Designing a nanobody against a TfoX N-terminal domain

A phenylalanine on a helix, with a glycine just before it and a glutamate one turn on, marks this site on a TfoX N-terminal domain-containing protein from Actinomycetes. The binder is a nanobody. Every structure here is computed, and every verdict on binding is read from those models rather than measured.

Target sequence: MTAPDSDARALLASRIRALLTTQPNVRERTMFGGVSFMVDERMAVAAGRDGDLLVRTNPDDYQAHLERGAVQAEMGNNRPMGRGWLKVPAAALASESELGFWLEIGLQSGSLRD

Starting nanobody: QVQLVETGGGLVQAGGSLRLSCAASGRISRFRYMAWFRQAPGTEREFVALIFLNGITIYADSVKGRFVISRDNDKNMAYLQMNSLKSEDTAIYYCGASREFRGPLLGRPEGYDYWGQGTQVTVSS

The predicted pose of the binder on its target:
């Protein structure tokens, strides 16, 4: 039986939550289409319905992260979200070190002080 | 030339505890991530634990619940608290670190630019 998209999202969110237990400024919010993890009121990462990860990134690093296995993030109507956002396919999140790497990217970007 | 320096190794009875420390030998910018690896005779260097600058930690399954990695970002140091030690934890423990993101496979030694010379941990039964 194919699990509903909430199962893949829930499993990824559980892995994220476990890795972020030491992060005092991270809050979890359930939103349309995903579970978001917020740092200082900014979304850092979100678990998507297919087990994909949405990641905020510094735009200066965008191209380098595409070369590391991320893809362009899109919103509804297949519109790009801009160079501040990446999608990491579920297949690229298999190990804890892979997930941790992308979480660090998102948390660093979500917590940047201007 | 900056090198990492591990301290705190030694001989301990099974069930006991040790705390390892890792510091840079000179001035250097904060490491994005620091990790402990270990190597027993006749084996490859094995991942133990990793901590990022933001405090995210990742553990090898063999040490989860027994070992705790931490860091002091201001001092650019990492620590490994090892509890409930077993004879299979006997190894030379190496600290690794990097100032740059090298890639997502940080459970491998190739993800680290700086290494220490290692400190021996021996767990007697």

Numbering runs sequentially along each chain and follows no antibody scheme. At the start, the binder's CDR2 lays Phe52 over target Gly100, Phe101 and Glu104, with Ile56 and Ile58 against nearby leucines. In CDR3, the binder's own Phe101 meets target Phe101, Glu104 and Ile105, while Arg32 in CDR1 hydrogen-bonds to target Gln108. All mutations are in the binder, and each variant is compared with its parent, the best design so far.

1. Is the Arg102Tyr variant a weaker or stronger partner for the target? Prediction: much weaker, it appears. Arg102, in CDR3, has no steady hold on the target, yet with tyrosine there the binder finds no reliable placement. The contacts do not explain this, and the starting design remains the parent.

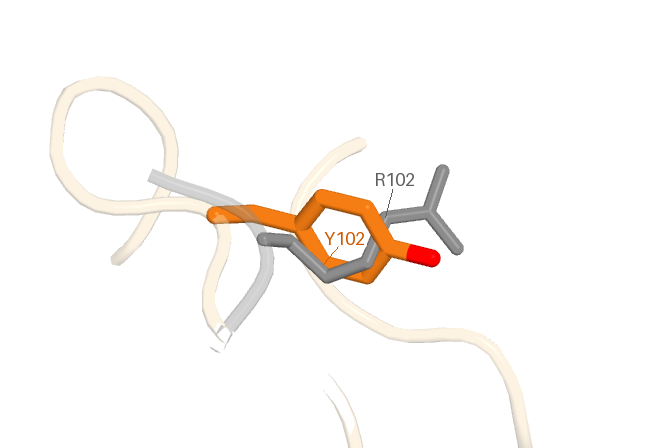
Arg102Tyr laid onto the parent's pose, with the old side chain gray and the new one orange; target residues, blue in these close-ups, are too distant to appear. These views use one predicted model apiece and draw its polar contacts as dashes; some don't hold up in repeat predictions, and the text doesn't count them.

2. Is binding impaired by Gly103Glu? Prediction: not at all; it is enhanced. This CDR3 position only grazes target Phe101, before and after. The gains lie elsewhere, in backbone hydrogen bonds from binder Asn54 to target Glu104 and from binder Arg102 to target Arg68, so the glutamate may act by adjusting the loop. This variant becomes the parent.

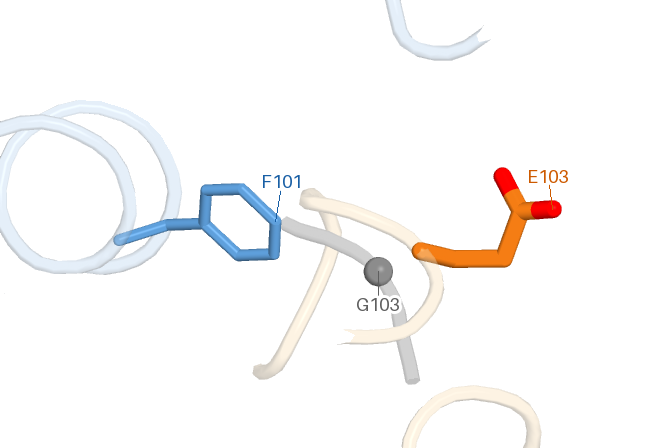
Gly103Glu beside target Phe101.

3. Might the Phe52Ile/Thr57Ile/Arg102His/Leu106Thr variant be expected to bind more poorly? Prediction: yes, far more poorly. In the parent, Phe52 and Leu106 both rest against target Phe101, Arg102 makes its backbone bond to target Arg68, and Thr57 brushes target Leu19. The variant has no dependable pose. Lost hydrophobic cover is a plausible cause, but no single mutation can be blamed.

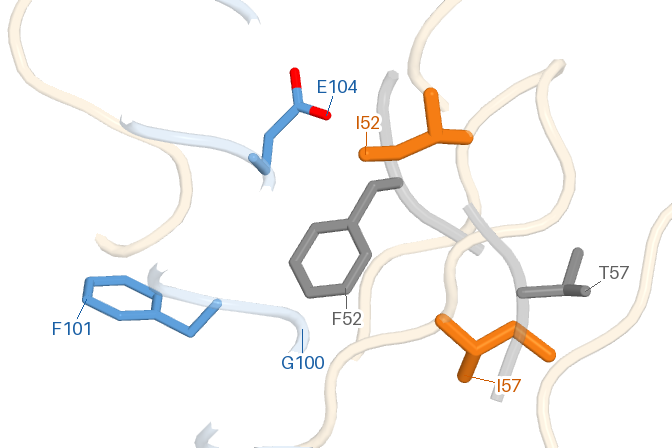
Phe52Ile and Thr57Ile, with target Gly100, Phe101 and Glu104.

4. Does Phe52Val sacrifice binding strength? Prediction: yes, a great deal of it. This mutation alone leaves the docking uncertain. Target Gly100 has no side chain, so a flat ring can lie close to the helix there while reaching target Phe101 and Glu104. Valine is probably too short to span that surface.

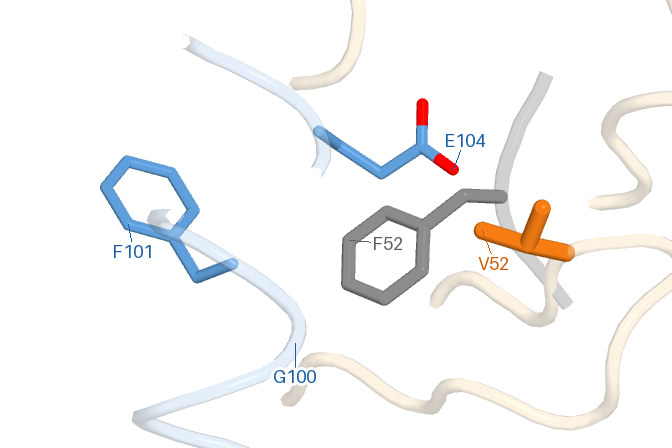
Phe52Val, with target Gly100, Phe101 and Glu104.

5. Is the Ile56Met variant a weaker or stronger partner? Prediction: apparently neither. Ile56, in CDR2, nestles against target Leu20, Leu103 and Leu107. Methionine keeps Leu103 and trades the others for Leu19, Gly100 and Glu104, while binder Asn54 loses its packing and backbone bond with target Glu104. The changes seem to balance, and the parent stays.

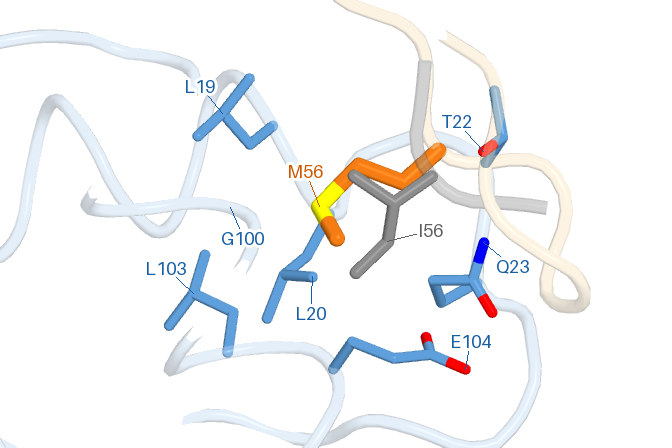
Ile56Met among target Leu19, Leu20, Gly100, Leu103 and Glu104.

6. Is binding impaired by Phe101Ile? Prediction: yes, severely. The binder's Phe101 lies against target Phe101, Glu104 and Ile105, and its backbone bonds to target Arg68. With isoleucine, no convincing complex emerges. A side chain that branches so close to the backbone may sit awkwardly here, though that is only an inference.

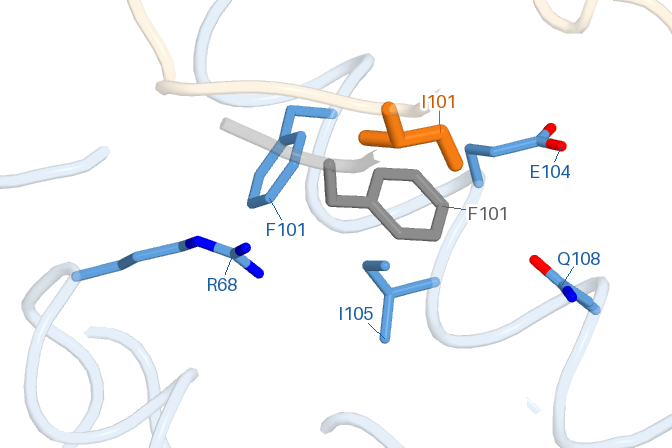
Binder Phe101Ile, with target Arg68, Phe101, Glu104 and Ile105.

7. Might the Ile56Leu variant be expected to bind more poorly? Prediction: no; binding should be similar. Leucine leaves isoleucine's partners for target Leu19 and Gly100. Binder Phe101 gains contact with target Gln108, and binder Asn54 loses its backbone bond to target Glu104. This leucine-rich patch seems to accept several aliphatic shapes. The parent is unchanged.

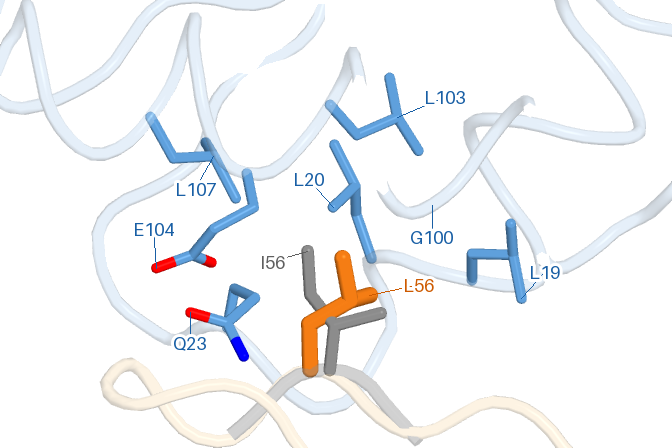
Ile56Leu, with target Leu19, Leu20, Gly100, Leu103 and Leu107.

8. Does Arg102Tyr sacrifice binding strength now that the parent carries Glu103? Prediction: yes, heavily. Here Arg102 has a backbone bond to target Arg68, and tyrosine again leaves the pose unresolved. The mutation also fails in a parent without that bond, so an effect on the shape of CDR3 is a likelier explanation.

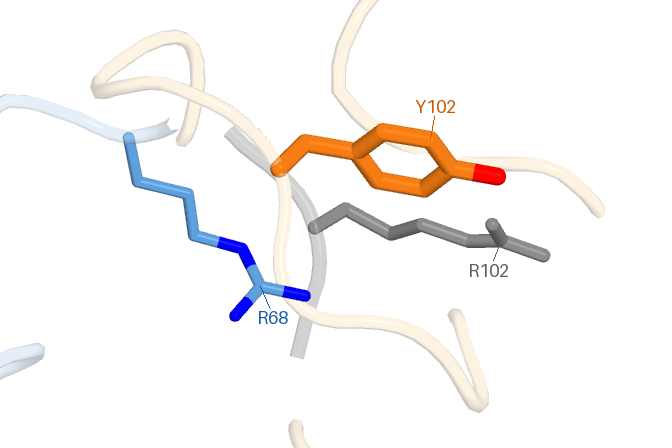
Arg102Tyr near target Arg68.

9. Is the Gly55Ser/Phe101Ser/Glu103Gly variant a weaker or stronger partner? Prediction: stronger, it appears. Ser101 gives up the ring's packing but keeps the backbone bond to target Arg68, while positions 55 and 103 still touch the target only lightly. Binder Asn54 lets go of target Glu104, and binder Arg32 forms a salt bridge with it. That charge pairing may offset the losses, although the credit cannot be divided among the mutations. This variant is the new parent.

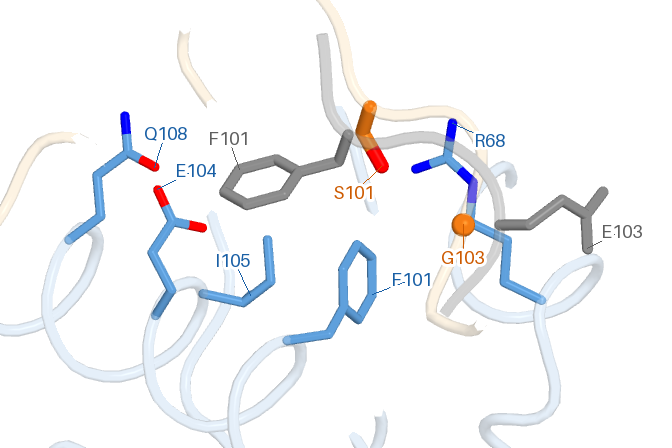
Binder Phe101Ser and Glu103Gly, with target Arg68, Phe101, Glu104 and Ile105.

10. Is binding impaired by Phe52Asn/Ile56Tyr/Pro104Ile? Prediction: yes, greatly. Asn52 replaces the ring's broad packing with a hydrogen bond to target Glu104. Tyr56 bonds to the backbone of target Gly100, and Ile104 in CDR3 leaves target Phe101 for Trp102 and Ile105. The pose shifts, bringing binder Tyr33 and Phe47 into contact but breaking Arg32's salt bridge and Ile58's hold on target Leu19 and Glu96. The new contacts apparently cannot replace the old fit.

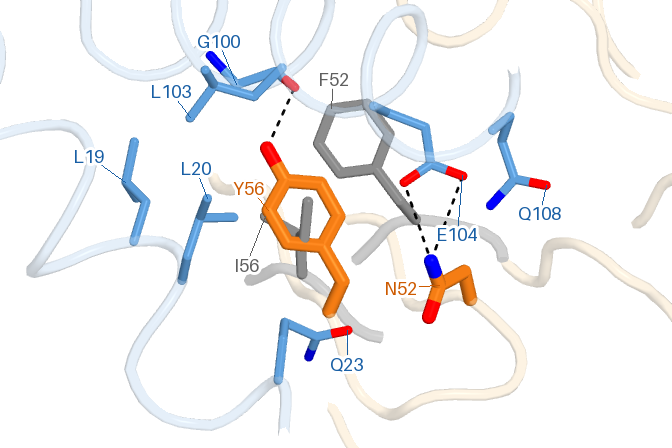
Ile56Tyr and Phe52Asn, with target Leu20, Gln23, Gly100 and Glu104.

11. Might the Arg30Lys/Arg32Lys/Ser55Gly/Leu105Ile variant be expected to bind more poorly? Prediction: yes, much poorer binding is expected. Lys32 keeps the positive charge but loses arginine's salt bridge to target Glu104 and hydrogen bond to target Gln108. In CDR3, Ile105 drops leucine's contact with target Glu98. Position 30 stays out of steady contact, and Gly55 gains a backbone bond to target Gln23. The losses in CDR1 and CDR3 probably outweigh that gain.

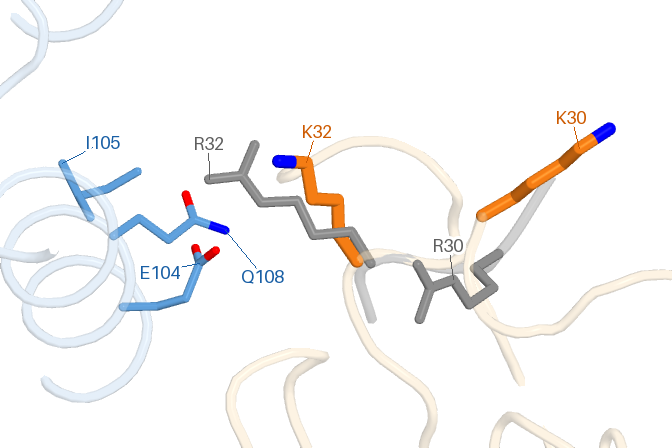
Arg32Lys and Arg30Lys, with target Glu104, Ile105 and Gln108.

12. Does Arg32His/Phe52Tyr/Gly103Ile sacrifice binding strength? Prediction: yes, by a wide margin. The variant cannot be placed with confidence. Histidine is shorter than Arg32 and mostly neutral, a poor substitute opposite target Glu104. Tyr52 adds a hydroxyl to the ring over target Gly100, and Ile103 adds bulk near target Arg68 and Phe101. Any of these could be responsible.

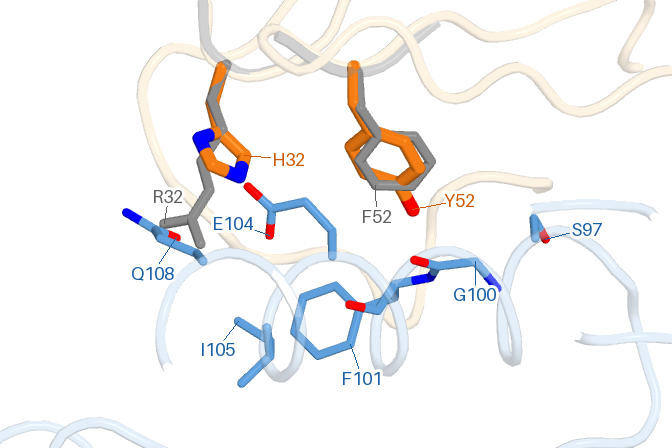
Phe52Tyr and Arg32His laid onto the parent's pose, with target Gly100, Phe101, Glu104 and Gln108.

13. Is the Ser55Gly/Ser101Leu/Gly107Leu variant a weaker or stronger partner? Prediction: far weaker, it appears. The parent's Ser55 skims target Thr22 and Gln23, while the backbones of Ser101 and Gly107 bond to target Arg68 and Ser97, respectively. The variant settles into no trustworthy pose. Added bulk could disturb CDR3, but the contacts do not identify the cause.

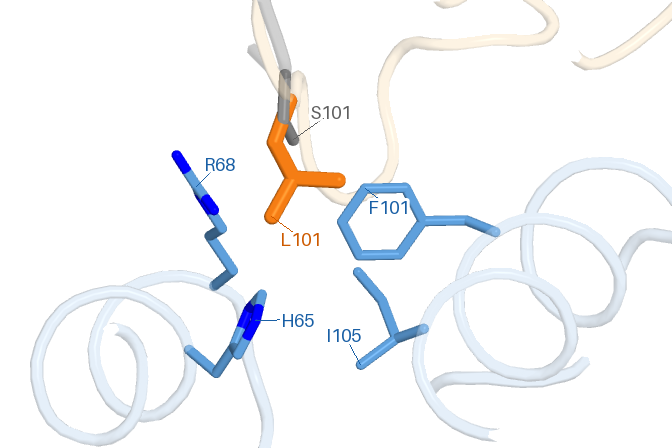
Ser101Leu laid onto the parent's pose, with target His65, Arg68, Phe101 and Ile105.

14. Is binding impaired by Asn54Thr/Ser101Tyr/Leu105Tyr/Gly107Pro? Prediction: not at all; it is enhanced. Thr54 keeps the backbone bond to target Gln23, adds hydrogen bonds to target Glu104, and fits against target Glu104, Leu107 and Gln108. Tyr101 restores a ring against target Phe101 and Ile105 and also hydrogen-bonds to target Glu104, as does the backbone of binder Leu53. Tyr105 stays on target Glu98, and Pro107 leans on target Ser97 in place of glycine's backbone bond. Arg32's salt bridge disappears, but the combined packing and polar contacts seem to more than repay it. All four mutations pass into the new parent.

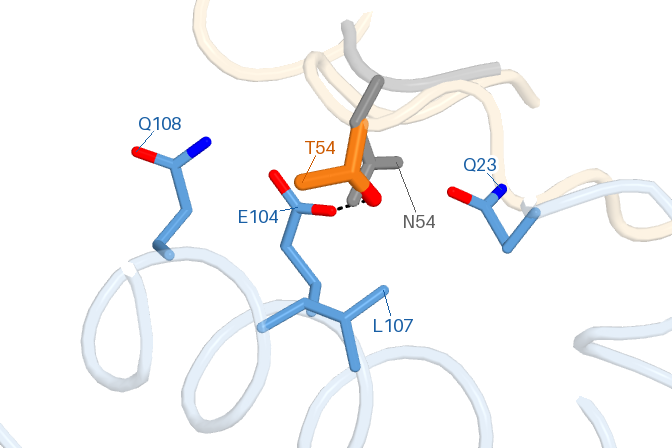
Asn54Thr, with target Gln23, Glu104, Leu107 and Gln108.

15. Might the Phe52Tyr/Leu53His/Pro107Leu variant be expected to bind more poorly? Prediction: yes, far more poorly. Tyr52 and Leu107 keep their predecessors' partners, but His53 loses the backbone bond to target Glu104, and binder Pro104 parts from target Arg68. These modest changes do not fully explain so large a drop.

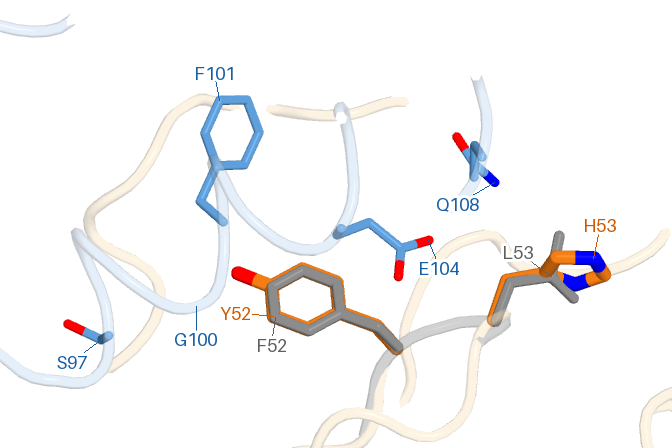
Phe52Tyr and Leu53His, with target Gly100, Phe101, Glu104 and Gln108.

16. Does Thr54Asn/Tyr101Leu/Tyr105Leu/Pro107Val sacrifice binding strength? Prediction: yes, strength is sacrificed. Asn54 keeps threonine's hydrogen bonds but loses target Gln108. Leu101 preserves the packing but has no hydroxyl to offer target Glu104. Leu105 still meets target Glu98, while Val107 scarcely reaches target Ser97 and binder Pro104 leaves target Arg68. Several small losses probably add up.

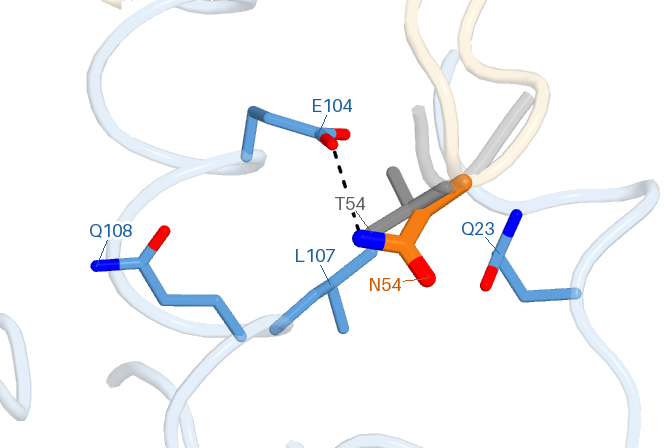
Thr54Asn, with target Gln23, Glu104, Leu107 and Gln108.

17. Is the Leu53Val/Tyr101His/Tyr105Phe/Leu106Met variant a weaker or stronger partner? Prediction: weaker, it appears. His101 stays against target Phe101 and Ile105 but no longer engages target Glu104, which also loses its backbone bonds from binder positions 53 and 54. Phe105 only grazes target Glu98. Val53 gains target Gln108 and Met106 gains target Phe101, but this packing seems insufficient to replace the hydrogen bonds.

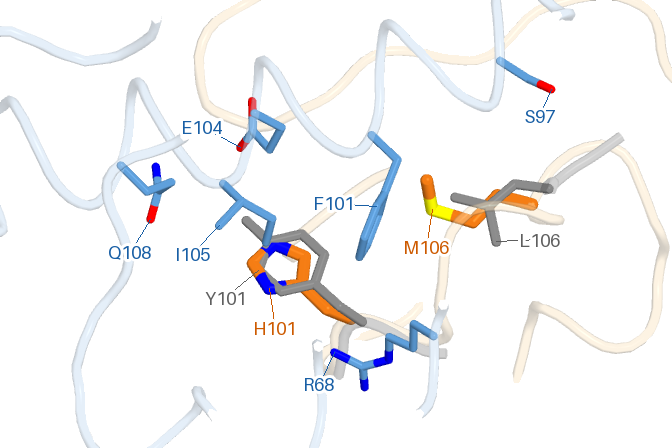
Tyr101His and Leu106Met, with target Arg68, Phe101, Glu104 and Ile105.

The best design is variant 14, which differs from the start by Asn54Thr/Gly55Ser/Phe101Tyr/Leu105Tyr/Gly107Pro. It is predicted to bind far better than the starting nanobody, with a confidently modelled interface.

Final nanobody: QVQLVETGGGLVQAGGSLRLSCAASGRISRFRYMAWFRQAPGTEREFVALIFLTSITIYADSVKGRFVISRDNDKNMAYLQMNSLKSEDTAIYYCGASREYRGPYLPRPEGYDYWGQGTQVTVSS

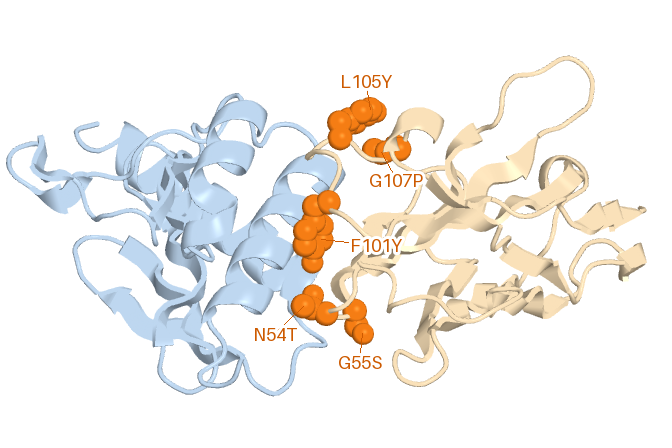
The whole final complex, with the target pale blue, the binder pale orange and the side chains that differ from the start as orange spheres.

What does this target want from a binder? The predictions favor phenylalanine at binder position 52, lying over target Gly100 and Phe101. Every variant that replaces it fares far worse, though only valine is tested alone. They also favor hydrogen-bond donors around target Glu104, supplied in the best design by Thr54, Tyr101 and the backbone of Leu53. Tyrosine at binder position 101 combines that role with packing, while its backbone holds target Arg68.

Around this core, the predictions favor a medium-sized hydrophobic side chain at binder position 56, where isoleucine, leucine and methionine perform alike. Binder Ile58, Pro104, Tyr105 and Pro107 cover the stretch from target Glu96 to Glu98, although their individual worth is untested. The models argue against shrinking Phe52, placing isoleucine at 101 or tyrosine at 102, and combining mutations that leave target Glu104 with fewer polar partners and nothing in their place.